Designing a minibinder for HypC

An arginine juts from a helix of HypC, a [NiFe] hydrogenase maturation protein from Desulfovibrionales, and offers hydrogen bonds beside a patch of nonpolar side chains. A 68-residue minibinder covers this site with two helices and their connecting loop.

Target sequence: MCLAIPVQVVEFLEEGMVRVRVGESQTFLTASTMLLPVPSKIGDFLIVHAGFALHVLTEEEAMSSLSALREIADALNAKGTLDA

Starting binder: SSPEARALLIAILKAEIRFIEQIIEQAEANIAAGLDEAEGPGLTDKELAIIYKAMKEIYEEELEENEQ

All structures and binding changes here come from computer prediction, not laboratory measurement. Each design mutates the best binder so far, called the parent.

The first design is Glu16Ser + Ala27Gln + Lys46Gln + Tyr52Trp. Glu16 hydrogen-bonds to target His49 and the Ala50 backbone, Tyr52 rests against target Ile5, and the other two make little contact. The set seems to hurt predicted binding badly. No reliable complex emerges, so contacts cannot explain why.

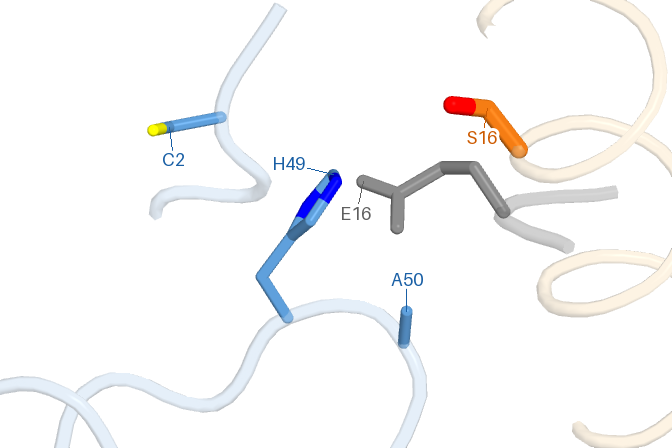
Glu16Ser near target His49 and Ala50, with the old side chain gray, the new one orange and target residues blue. In every panel, a dashed line is a polar contact in that particular model; only those that persist from model to model count as bonds in the text.

Phe19Trp + Glu47Gln alters both helices. Phe19 lies against target Leu29, Val48, Ala50 and Gly51, while Glu47 salt-bridges target Arg70 but sits near Asp74. The pair is predicted to make a better binder and becomes the parent. Trp19 covers the same patch with a larger ring, and Gln47 gives up the salt bridge but hydrogen-bonds to Asp74. Fuller packing or relief of charge repulsion could be responsible.

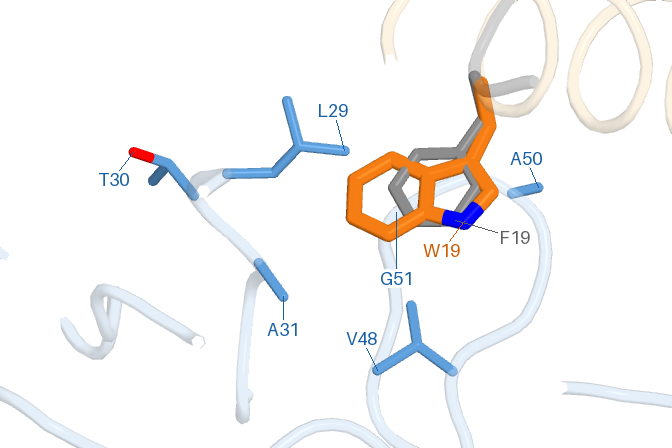
Phe19Trp beside target Leu29, Val48, Ala50 and Gly51.

Glu4Ala + Trp19Phe + Ala27Asp + Gln47Glu reverses those mutations and also changes Glu4, outside the interface, and Ala27, which grazes target Thr27. This variant is expected to bind less tightly. Asp27 hydrogen-bonds to Thr27, but binder Asp45 loses its bond to that residue's backbone. The smaller ring or the renewed charge near target Asp74 may also cost something.

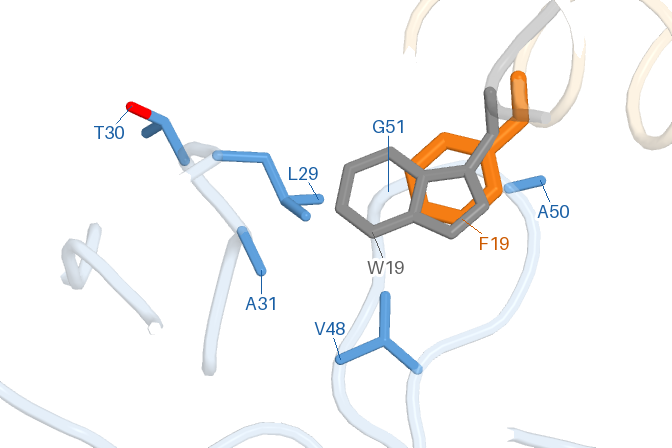
Trp19Phe beside target Leu29 and Val48.

In Glu16Ile + Leu35Asn + Glu39Gln + Pro41Trp, the old residues respectively bond to target His49 and Ala50, brush Gln26, salt-bridge Arg21, and meet Met63 and Arg70. Predicted binding falls sharply. The binder cannot be placed with confidence, leaving the cause open.

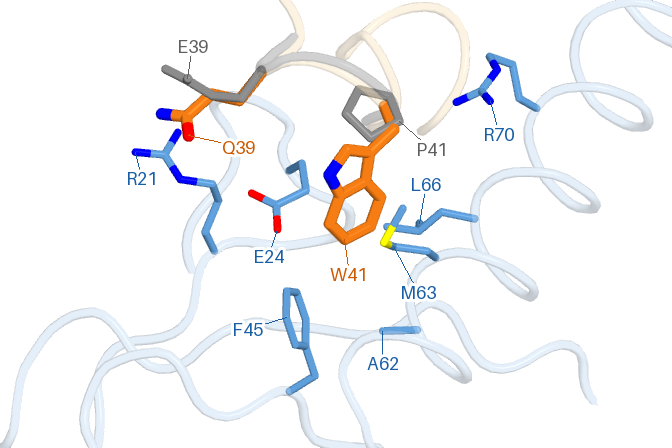
Pro41Trp and Glu39Gln near target Arg21, Met63 and Arg70.

Gly42Lys + Ile50Tyr replaces a loop glycine skimming target Gly23, Glu24 and Arg70, and an isoleucine lying against target Leu76 and Asn77. The modelled binder is far inferior to the parent, again without a dependable placement. Either larger side chain might crowd the interface.

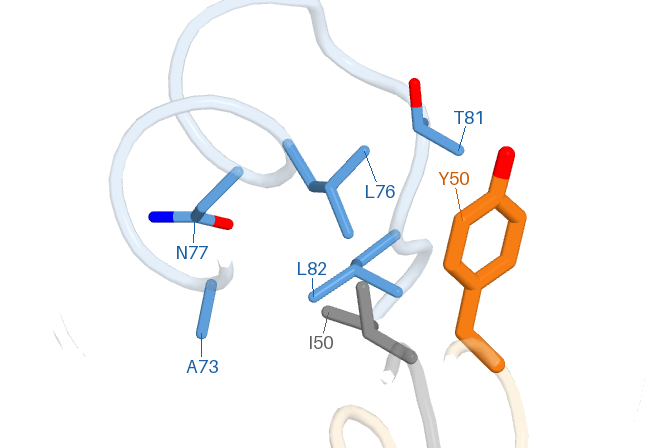
Ile50Tyr near target Leu76 and Asn77.

Ile51Leu + Ala54Val changes the second helix, where Ile51 touches target Ile5, Leu69 and Ala73, and Ala54 hardly reaches target Leu76. This variant is predicted to bind more tightly and is carried forward. Leu51 adds target Leu3 and Ile72, while Val54 stays marginal. Leucine branches farther from the backbone than isoleucine and may fit this nonpolar patch better, though neither mutation is tested alone.

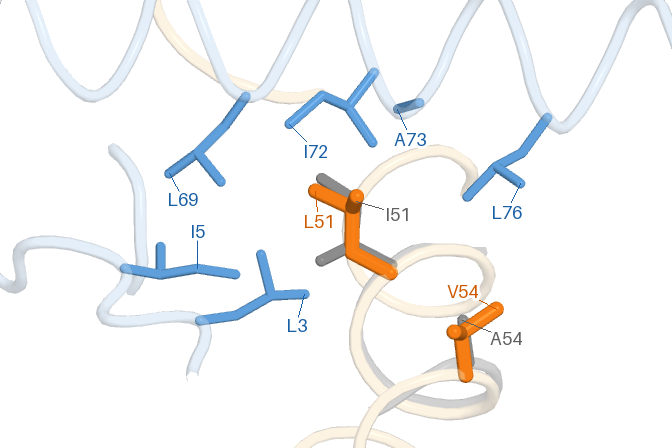
Ile51Leu and Ala54Val among target Ile5, Leu69, Ile72 and Leu76.

Ala27Asp + Leu51Ile revisits the alanine beside target Thr27 and the leucine in that patch. The pair seems to hurt computed binding. Asp27 gains a hydrogen bond, but Ile51 loses target Leu3 and Ile72, and binder Glu39 lets go of target Arg21 and Glu24. Those losses plausibly outweigh the gain.

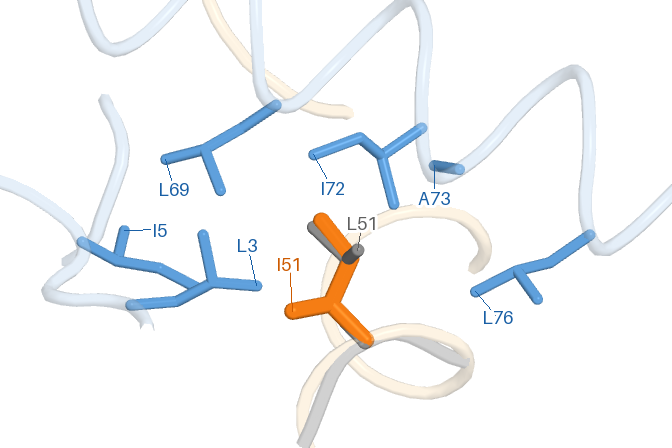
Leu51Ile among target Leu3, Ile5, Leu69 and Ile72.

Pro41Gly + Gln47Arg replaces the proline touching target Met63 and Arg70 and the glutamine bonded to target Asp74. The prediction puts it on par with the parent, which stays. Arg47 salt-bridges Asp74 but approaches the positive Arg70, and the loop's contacts shift, so gains and losses may cancel.

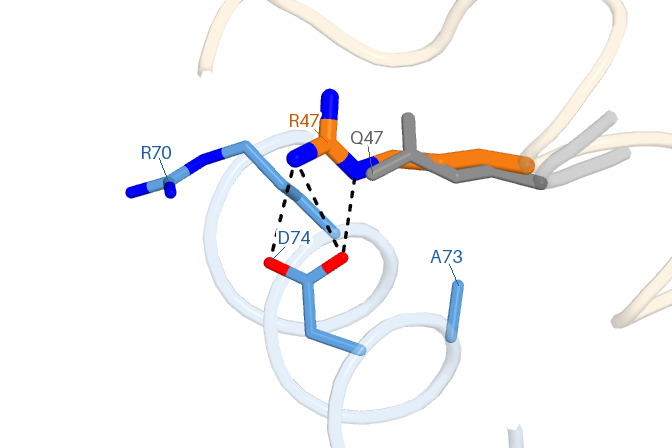
Gln47Arg beside target Arg70, Ala73 and Asp74.

Next comes Glu16Gln + Ile23Val + Glu39Val + Pro41Gly. On the target, Glu16 bonds to His49 and Ala50, Ile23 touches Leu29, Glu39 pairs with Arg21 near the acidic Glu24, and Pro41 meets Met63 and Arg70. This variant is expected to bind more tightly and becomes the parent. Gln16 keeps the Ala50 bond, Val23 still touches Leu29, and the Gly41 backbone bonds to Arg70. Val39 loses the salt bridge but lies against Glu24, keeping their backbone bond. Removing repulsion there may help, although no mutation can be singled out.

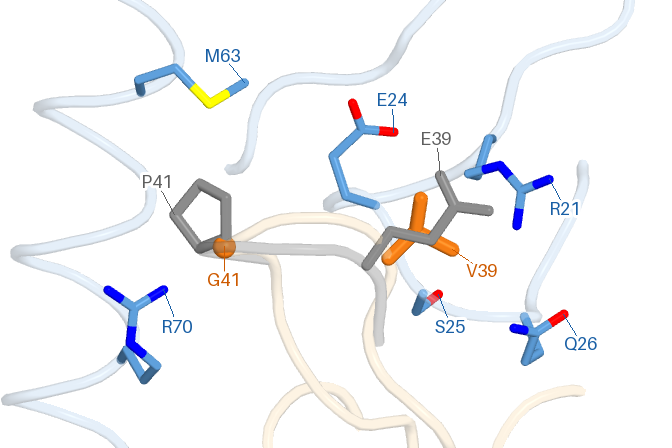
Glu39Val and Pro41Gly near target Arg21, Glu24 and Arg70.

Ala15Leu + Gly42Ser enlarges an alanine touching target Ala50 and a glycine whose backbone bonds to target Arg70. It seems to hurt predicted binding greatly. Leu15 still meets Ala50, but Ser42 trades the Arg70 bond for contact with target Glu24, and nearby loop bonds to target Glu24 and Gln26 vanish. The loop may need glycine's small size or backbone freedom.

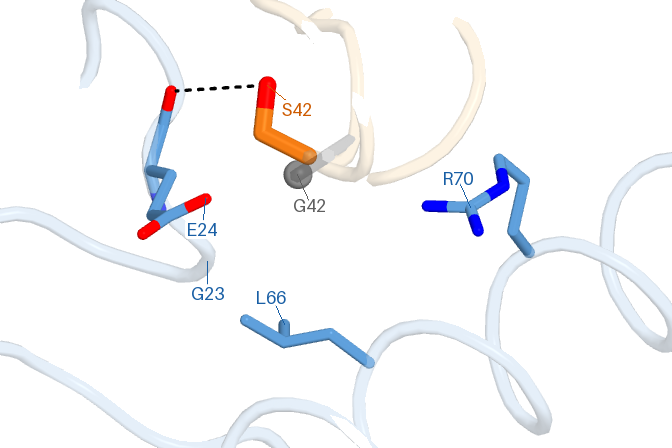
Gly42Ser near target Glu24 and Arg70.

In Gln16Thr + Gln22Ile + Gln26Phe + Ile50Leu, the old residues respectively meet target His49 and Ala50, touch Leu29, skim Thr27 through Leu29, and rest on Leu76 and Asn77. The computed result is far inferior to the parent. Phe26 gains packing against Leu29, but Ile22 nearly loses it, Thr16 drops the Ala50 bond, and Leu50 leaves Asn77. These losses probably add up.

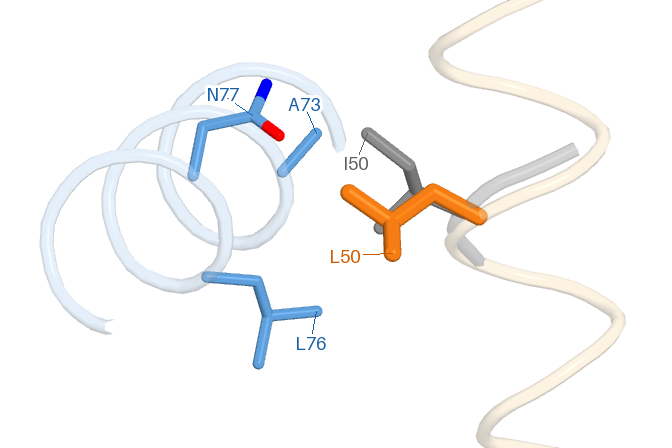
Ile50Leu beside target Ala73, Leu76 and Asn77.

Ala27Thr + Asp45Thr changes two residues that hydrogen-bond to target Thr27, with Asp45 also holding target Gln26. This variant is predicted to bind about as tightly as the parent and is not kept. Both threonines make only glancing contact. New packing, binder Leu35 on target Gln26 and binder Val54 on target Leu76, may compensate.

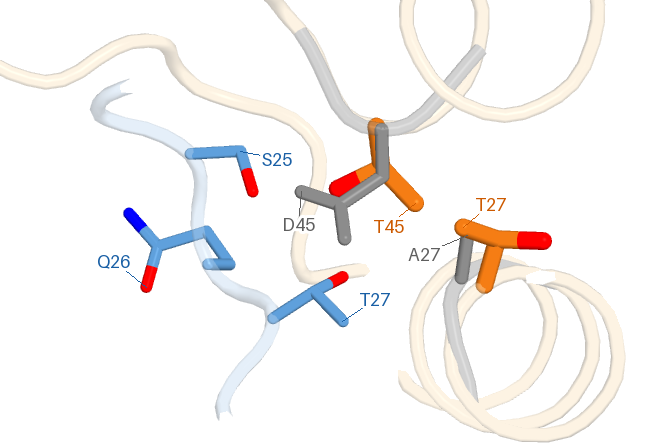
Asp45Thr and Ala27Thr near target Gln26 and Thr27.

Gln16Asn + Ile50Met shortens the side chain against target His49 and Ala50 and replaces the one against target Leu76 and Asn77. Modelled binding appears to suffer. Met50 keeps both partners and Asn16 keeps the Ala50 bond, but His49 loses contact with binder residues 16 and 59. Asparagine may be too short, or methionine too flexible.

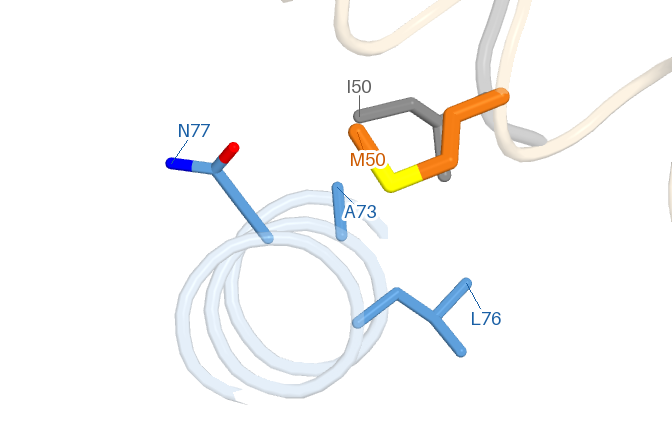
Ile50Met beside target Leu76 and Asn77.

Ala15Phe + Leu43Gln changes the alanine on target Ala50 and a loop leucine nestled against target Leu66, Leu69 and Arg70. The predicted binder is far inferior. Phe15 retains Ala50, but Gln43 finds no lasting contact and the loop releases target Glu24 and Gln26. A polar amide probably cannot replace this hydrophobic anchor, though bulk at position 15 may contribute.

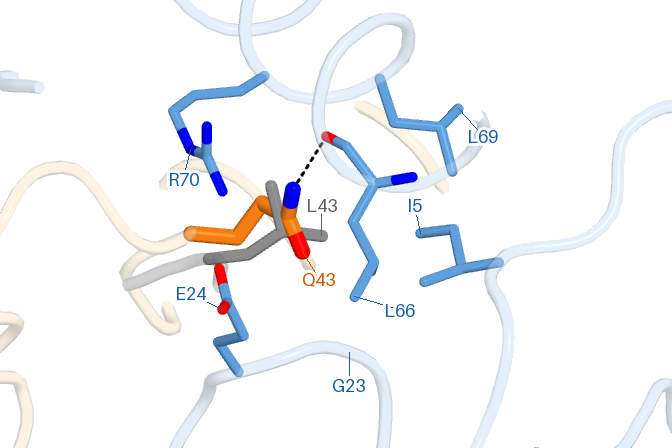
Leu43Gln near target Leu66, Leu69 and Arg70.

Ala15Arg + Gln16Gly + Gln47Glu + Leu48Val alters two neighbors of target Ala50, the partner of target Asp74, and a leucine touching target Ile5, Val22 and Thr27. This variant is expected to bind much less tightly. Arg15 gains a bond to Ala50, but Gly16 loses its own, Glu47 puts like charge beside Asp74, and Val48 reaches only Val22. Lost packing and repulsion are both plausible causes.

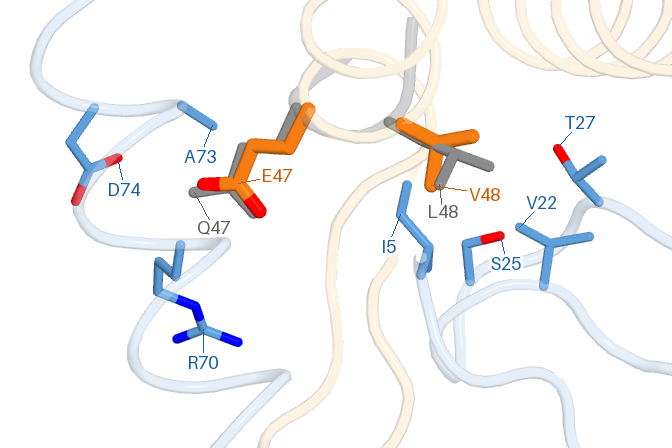
Leu48Val and Gln47Glu near target Ile5, Val22 and Asp74.

In Gln16Glu + Leu35Glu + Lys46Glu + Leu51Ile, Gln16 meets target His49 and Ala50, Leu35 and Lys46 brush target Gln26 and Asn77, and Leu51 fills the patch around target Ile72. The set seems to hurt predicted binding severely. Glu16 regains its His49 bond and the other glutamates stay peripheral, while Ile51 loses Ile72 and binder Tyr52 and Tyr59 lose some packing. Added negative charge may matter, since the contacts hardly explain so large a drop.

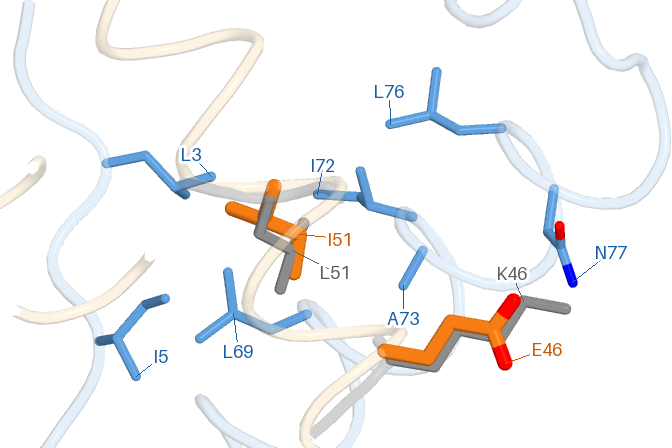
Leu51Ile and Lys46Glu near target Ile5, Ile72 and Asn77.

The best design carries Glu16Gln + Phe19Trp + Ile23Val + Glu39Val + Pro41Gly + Glu47Gln + Ile51Leu + Ala54Val. Its interface is confidently modelled, and its predicted binding is far better than at the start.

Final sequence: SSPEARALLIAILKAQIRWIEQVIEQAEANIAAGLDEAVGGGLTDKQLAILYKVMKEIYEEELEENEQ

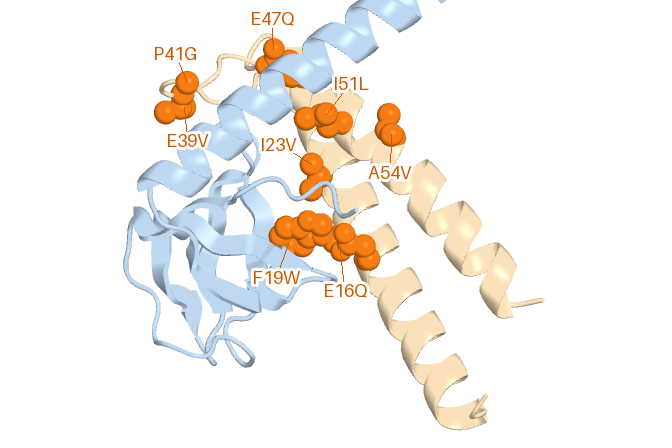
The final complex, with the target pale blue, the binder pale orange and side chains that differ from the start as orange spheres.

The predictions favor hydrophobic anchors along the binder: Trp19 against target Leu29 and Val48, Leu43 against target Leu66 and Leu69, Leu48 and Leu51 around target Ile5, and Ile50 on target Leu76. Around these they favor neutral side chains, with Gln16 long enough to reach target His49 and bond to Ala50, Val39 beside target Glu24, and Gln47 bonding to target Asp74. Glycine at binder position 42 appears to help the loop offer its backbone to target Arg70.

Because mutations come in groups, these preferences remain inferences. On the binder, the predictions argue against enlarging positions 15 and 42, shortening 16 or 48, making 43 polar, returning to isoleucine at 51, and placing acidic residues at 27 or 47.